# A nanobody against the N-terminal domain of a Phytophthora protein

The target is an ARS-binding protein 1 N-terminal domain-containing protein from Phytophthora, possibly just one domain of it.

Target sequence: MGRWLTIENKRELIDKSAAEPGMTHSELARWSKRAFRLRKAPARNTVSDILKNASTIKKPEYGEGKRRKPLKERRLP

Starting nanobody (VHH): QVQLQESGGGLVQAGGSLRLSCTVSGRLDGYDTLGWFRQAAGKGREFVAAMTVGYGSTYHTDSVKGRFTISKDSAKNTMYLQMNSLKPEDTAVYYCAHAGYPAGYADDSDYDNWGQGTQVTVSS

The predicted pose of the binder on its target:
Amino acid sequence: MGRWLTIENKRELIDKSAAEPGMTHSELARWSKRAFRLRKAPARNTVSDILKNASTIKKPEYGEGKRRKPLKERRLP
Amino acid sequence: QVQLQESGGGLVQAGGSLRLSCTVSGRLDGYDTLGWFRQAAGKGREFVAAMTVGYGSTYHTDSVKGRFTISKDSAKNTMYLQMNSLKPEDTAVYYCAHAGYPAGYADDSDYDNWGQGTQVTVSS
Repeated sequence: MGRWLTIENKRELIDKSAAEPGMTHSELARWSKRAFRLRKAPARNTVSDILKNASTIKKPEYGEGKRRKPLKERRLP
Repeated sequence: QVQLQESGGGLVQAGGSLRLSCTVSGRLDGYDTLGWFRQAAGKGREFVAAMTVGYGSTYHTDSVKGRFTISKDSAKNTMYLQMNSLKPEDTAVYYCAHAGYPAGYADDSDYDNWGQGTQVTVSS
């Protein structure tokens, strides 16, 4: 397993998918590997789960109270 | 839950035009996907066209490109499929479909809500 998808990566994936209805979730998975510099493409089902949760993930408050931090965040909130 | 109702199907001569409507009851989000599929007698259901609600981006399968146009009227909560230059092979039951997220275009398993279908018959 390579680098974890950040909240911002998930939001970018949602935007990409919504802008390009011609892309399958498998194609989006391969695109994600390149776009987010992942070691391996996420599974198709991981992409589908992110997209199915799009309205929640895109809310400004998403991630508050989650224990995970963005990959580049190093200071206290 | 979103509910869908198609209308506008019927009998039309080859070369003619027809516009299908899909009225959506319920709230549409900008990330929702709306799509048209069709099923000819004895065949599997096939993808026709899809669009995203907020972005308005569209995608059409190759066999209908240039002839069919998907669109919506957000004020009426209605999706349309304008079908021009109709051919006998376009004869099918046409379904509108909805997903509450960005769906893969050809993957009918990504769409959660479906209309009852409307018959389009194109005579030669």

The site combines helical target residues, including I14, A18, H25, R44 and L51, with the loop from E20 to T24. Numbering is sequential along each chain, not an antibody scheme.

All structures and effects on binding here are computed, not measured in a laboratory. Each variant is compared with the baseline, the best design so far. Swapped residues always belong to the binder, and their contact partners to the target.

## CDR2 and CDR3 around the target's loop

We begin with T58A+Y59N in CDR2, where T58 grazes P21 and Y59 rests against P21 and G22. For binding, the pair is predicted to be very harmful. No reliable pose emerges, perhaps because asparagine cannot cover the loop as a ring does.

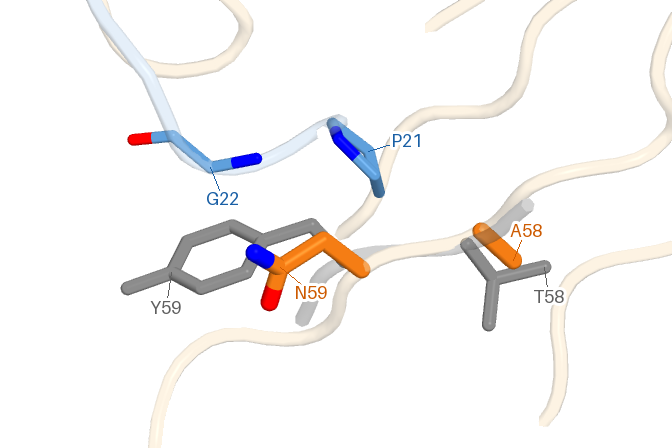
T58A+Y59N near target P21 and G22, with old side chains in gray, new ones in orange and target residues in blue. Only one of the repeated predictions is pictured each time, with dashes for its possible hydrogen bonds; the discussion ignores those that don't recur across predictions.

In Y55F+P102M+Y105R, the original Y55 hydrogen-bonds to D15 and touches A18 and A19. In CDR3, P102 lies against S17, A18 and L51, and Y105 along G22, M23 and T24. Relative to the baseline, this variant probably binds far better, and it becomes the new baseline.

F55 keeps only A18. M102 trades L51 for I14 and preserves a backbone hydrogen bond to H25. R105 hydrogen-bonds to the backbone of P21 and G22 and forms a salt bridge with E27. A flexible nonpolar chain reaching I14 and a positive charge meeting E27 are both plausible gains, though neither is tested alone.

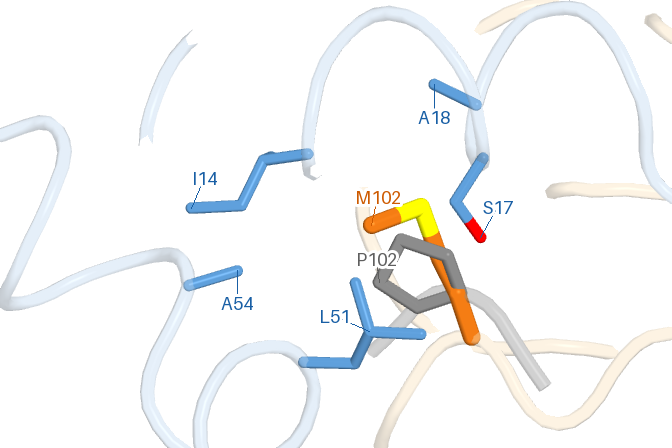
P102M among target I14, S17, A18, L51 and A54.

F55W+S57A+R105N alters F55 on A18, R105 at the loop and E27, and S57, which hydrogen-bonds to the A18 backbone beside A19 and P21. The computed effect on binding is strongly negative. The binder's placement becomes uncertain; losing arginine's charge or crowding A18 with tryptophan could contribute.

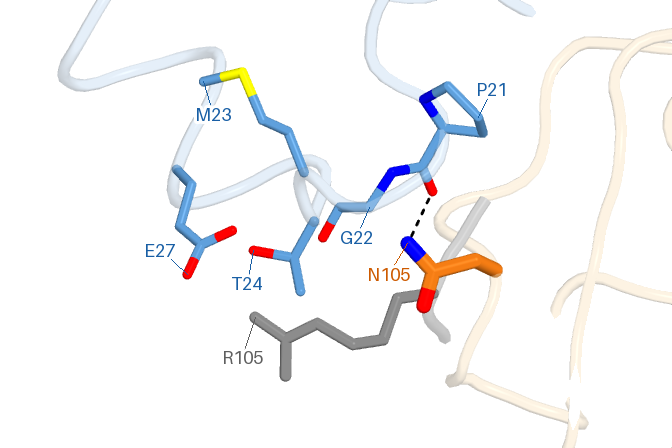
R105N beside target P21, G22, M23, T24 and E27.

## CDR1 on the helices, with partners in the other loops

Y31N+S57V replaces the CDR1 tyrosine lying on I14, A54 and S55, along with the serine bonded to A18. The model rates these swaps as very damaging. It finds no convincing pose, possibly because asparagine offers the helices much less nonpolar surface.

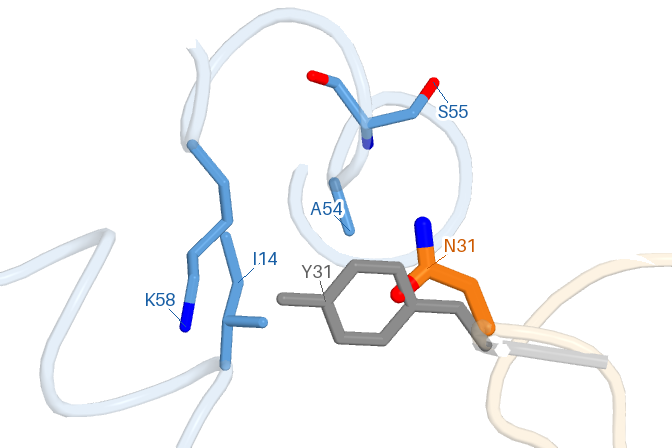
Y31N near target I14, A54, S55 and K58.

Y31V+S57K+Y59K changes those same two residues and the ring over P21 and G22. This variant is expected to bind far worse than the baseline. The binder adopts a different pose: V31 meets target W31, R34 and A35, K57 forms salt bridges with E12 and D15, and K59 with E8. The lysines may favor this acidic patch, but new salt bridges need not mean a better interface.

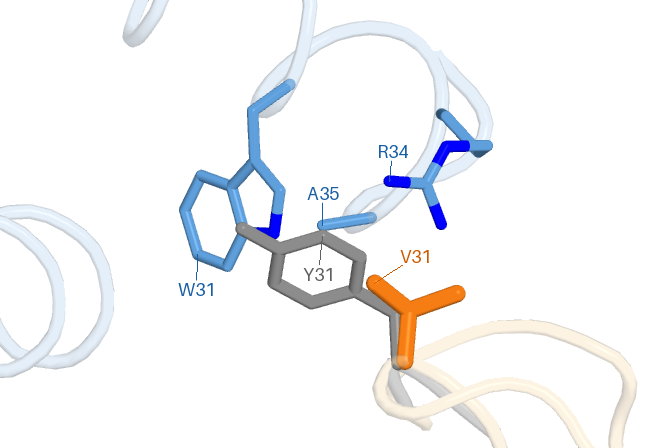
Y31V near target W31, R34 and A35, with the old binder laid onto the new pose.

Y31D+T58S+Y59H again takes Y31 from the helices and Y59 from the loop, and changes T58 at the edge of P21. The predicted effect is sharply negative. No dependable complex forms, and a charged aspartate seems a poor partner for nonpolar I14.

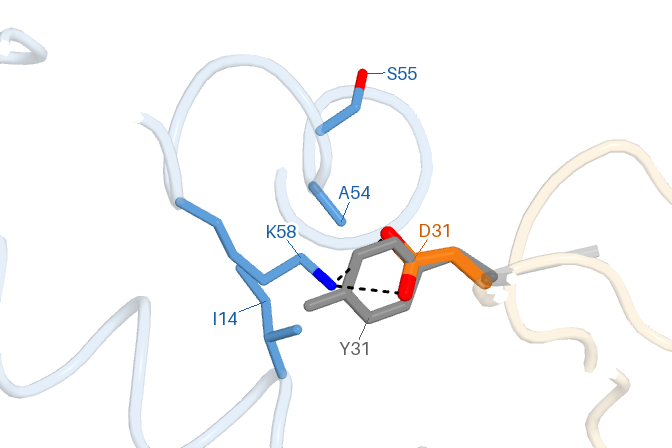
Y31D near target I14, A54, S55 and K58.

Y31M+S57I puts nonpolar chains in place of the tyrosine on I14 and the serine at A18. For modelled binding, this is very harmful. The pose is unresolved, so either greasiness cannot substitute for the ring, or isoleucine fits badly at 57, or both.

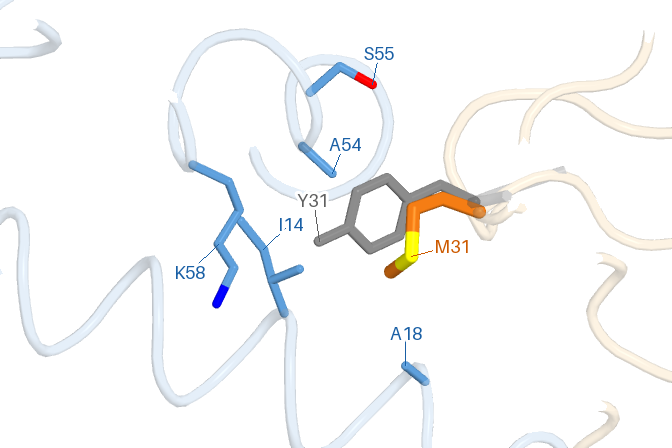
Y31M near target I14, A18, A54, S55 and K58, with the variant laid onto the earlier pose.

D29T+S57F+R105N affects hydrogen bonds in every CDR: D29 to S55, S57 to A18, and R105 to the loop. The variant probably binds far worse than the baseline. It cannot be placed with confidence, and a bulky ring at 57 or the missing charge opposite E27 might be responsible.

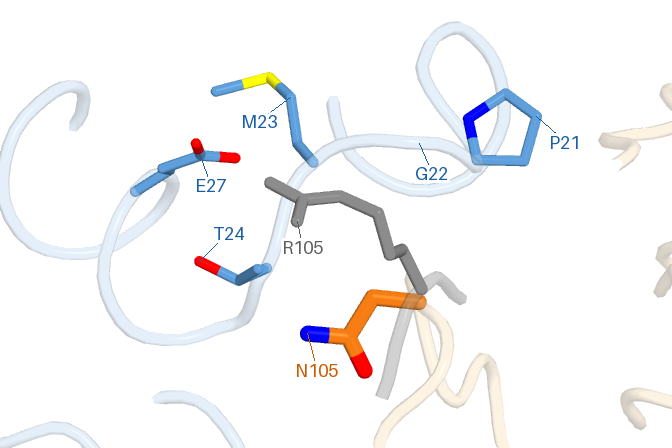
R105N alongside target P21, G22, M23, T24 and E27.

## CDR3 near the target's H25 and E27

F55V+Y101S shrinks two aromatic residues, F55 on A18 and Y101 against H25 and K52. The computed effect is heavily negative. V55 still touches A18, S101 retains only K52, and the binder's M102 picks up L51. The smaller side chains presumably bury less surface, even where a contact survives.

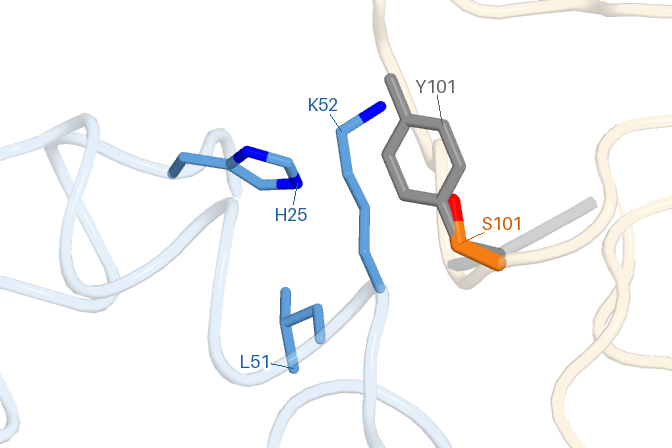
Y101S near target H25, L51 and K52.

Y31H+Y101G+R105K changes the tyrosines at I14 and K52 and the arginine paired with E27. The combination is predicted to do great harm to binding. No trustworthy pose appears. Lysine keeps the positive charge, but with both tyrosines gone we cannot tell whether it could replace arginine.

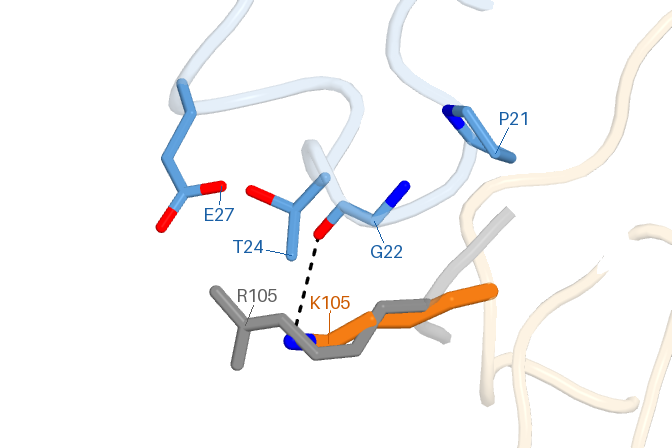
R105K beside target P21, G22, T24 and E27.

S57L+R105E enlarges the serine at A18 and reverses the charge facing E27. Against the baseline, it is expected to bind much worse. The model settles on no clear arrangement; repulsion between the glutamates and crowding at 57 are both reasonable suspects.

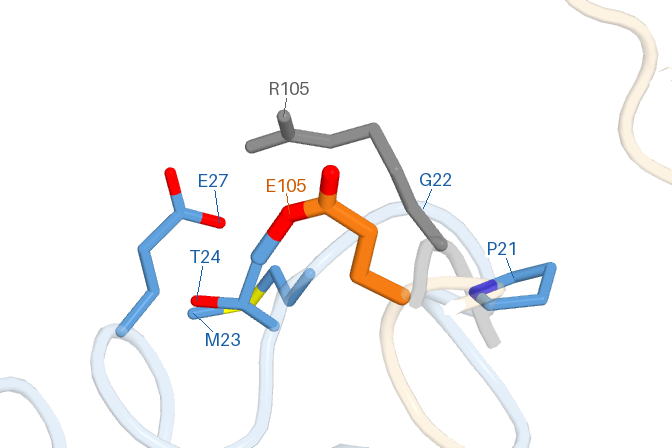
R105E beside target P21, G22, M23, T24 and E27.

F55D+Y101L+G104S replaces the ring on A18, the ring against H25 and K52, and a glycine that brushes P21. The modelled effect is strongly negative. Docking is again uncertain, perhaps because aspartate suits A18 poorly and leucine lacks tyrosine's flat face.

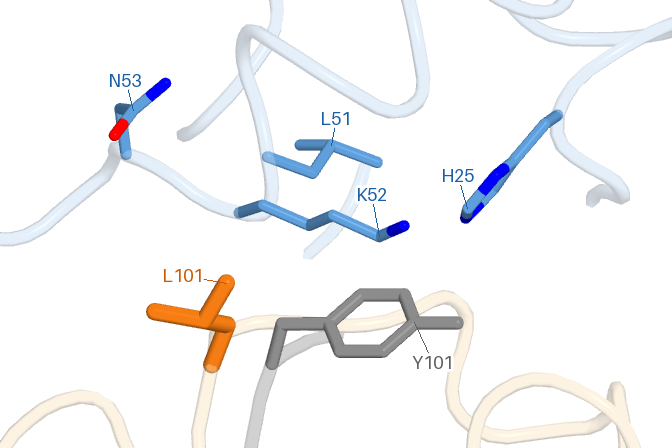
Y101L near target H25, L51, K52 and N53.

## The margins of the contact loops

T52K+A103T+D110E lengthens three side chains. T52 lightly touches S17, A18 and P21, A103 skims H25, and D110 forms a salt bridge with R44. For binding, the prediction is severe harm. There is no credible pose, and a long lysine may simply not fit where threonine sits.

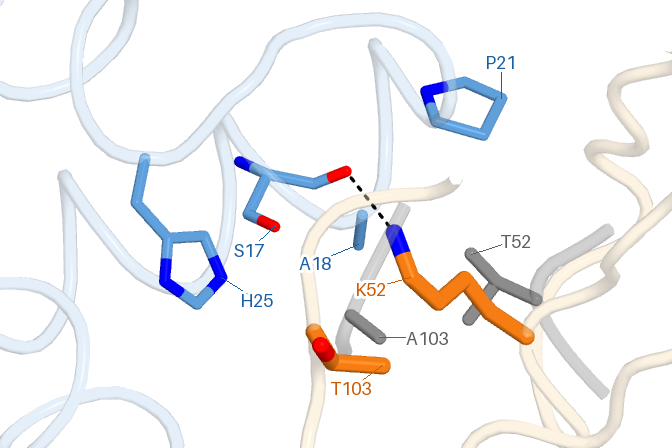
T52K and A103T near target S17, A18, P21 and H25.

Y31S+F55I+A103K changes the rings on I14 and A18 and the alanine beside H25. This variant probably binds far worse than the baseline. Its position on the target is in doubt, consistent with the earlier variants that give up these rings.

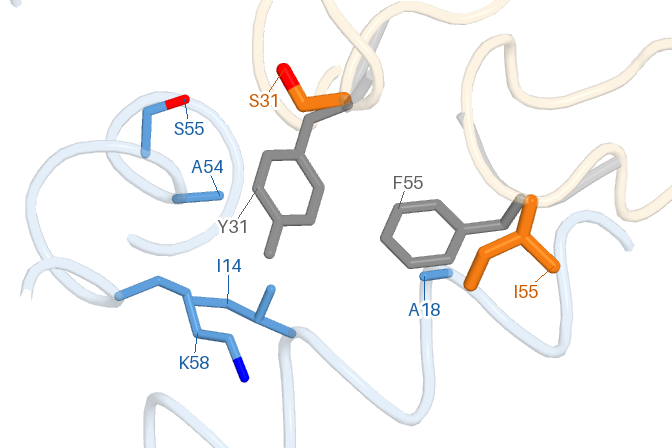
Y31S and F55I near target I14, A18, A54, S55 and K58, with the variant laid onto the earlier pose.

S57G+D110S trims the serine bonded to the A18 backbone and the aspartate paired with R44. The predicted effect is positive, and both swaps enter the baseline.

G57 only grazes A18, A19 and P21, and S110 makes no lasting contact. Elsewhere, the binder's Y31 regains A18 and its M102 reaches L51. Glycine may let the binder settle closer, which would fit the poor showing of bulky residues at 57, but the two swaps cannot be separated.

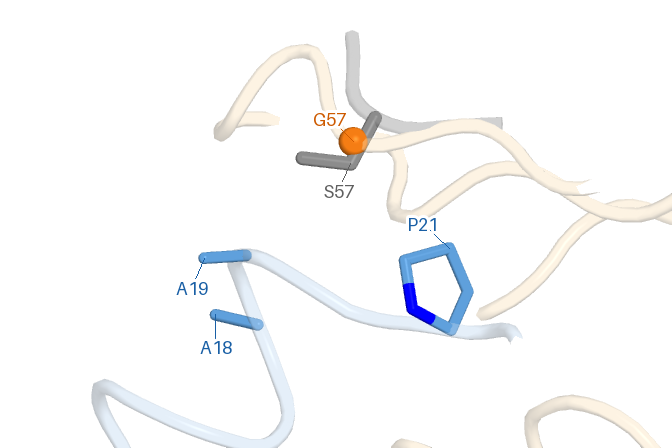
S57G beside target A18, A19 and P21.

G30P+A103P+G104D changes G30, which has no stable contact, A103 at the edge of H25, and G104 at the edge of P21. For binding, the set is predicted to be beneficial, and it is carried forward.

D104 sits against T24 and H25, hydrogen-bonds to the H25 backbone and forms a salt bridge with R44. The binder's R105 exchanges its hydrogen bonds with the loop for bonds to S17, and Y101 shifts from H25 to L51. P30 still lacks a contact and P103 only skims H25. The prolines may stiffen their loops while aspartate supplies a well-placed charge, though credit belongs to the whole set.

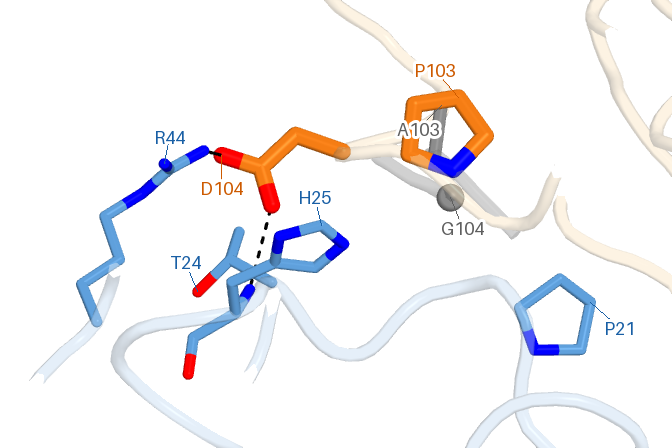
G104D and A103P near target P21, T24, H25 and R44.

## What this target wants

The best design carries G30P+Y55F+S57G+P102M+A103P+G104D+Y105R+D110S. It has a confidently modelled interface and is predicted to bind far better than the start.

Final nanobody: QVQLQESGGGLVQAGGSLRLSCTVSGRLDPYDTLGWFRQAAGKGREFVAAMTVGFGGTYHTDSVKGRFTISKDSAKNTMYLQMNSLKPEDTAVYYCAHAGYMPDRADDSSYDNWGQGTQVTVSS

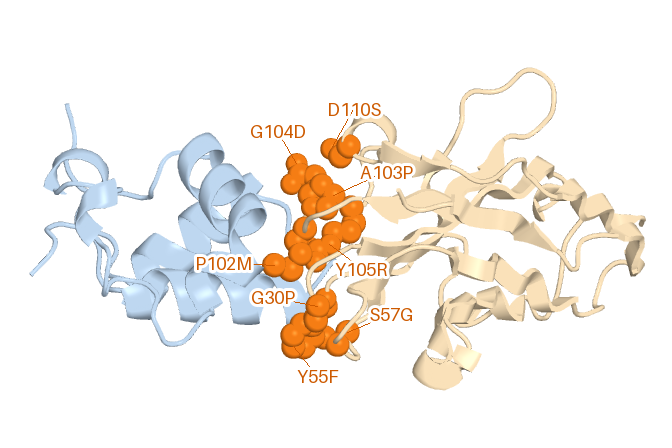
The final complex, with the target in pale blue, the binder in pale orange and side chains that differ from the start as orange spheres.

Every variant combines swaps, so preferences at single positions are inferences. The predictions favor aromatic cover from the binder: Y31 over target I14, A18, A54 and K58, F55 on A18, Y59 on P21 and G22, and Y101 against L51 and K52. They also favor flexible, nonpolar M102 across target I14, S17, A18 and L51.

For polar contacts, they favor an acid at binder position 104, facing target R44 and the H25 backbone, and arginine at 105, by target S17 and P21. The binder's D29 and T52 keep hydrogen bonds to target S55 and the A18 backbone, respectively.

The predictions argue against trading the binder's rings for small, aliphatic or charged side chains, putting lysine at 52, or making 105 asparagine or glutamate. Above all, they discourage bulk at 57, where the best design has glycine.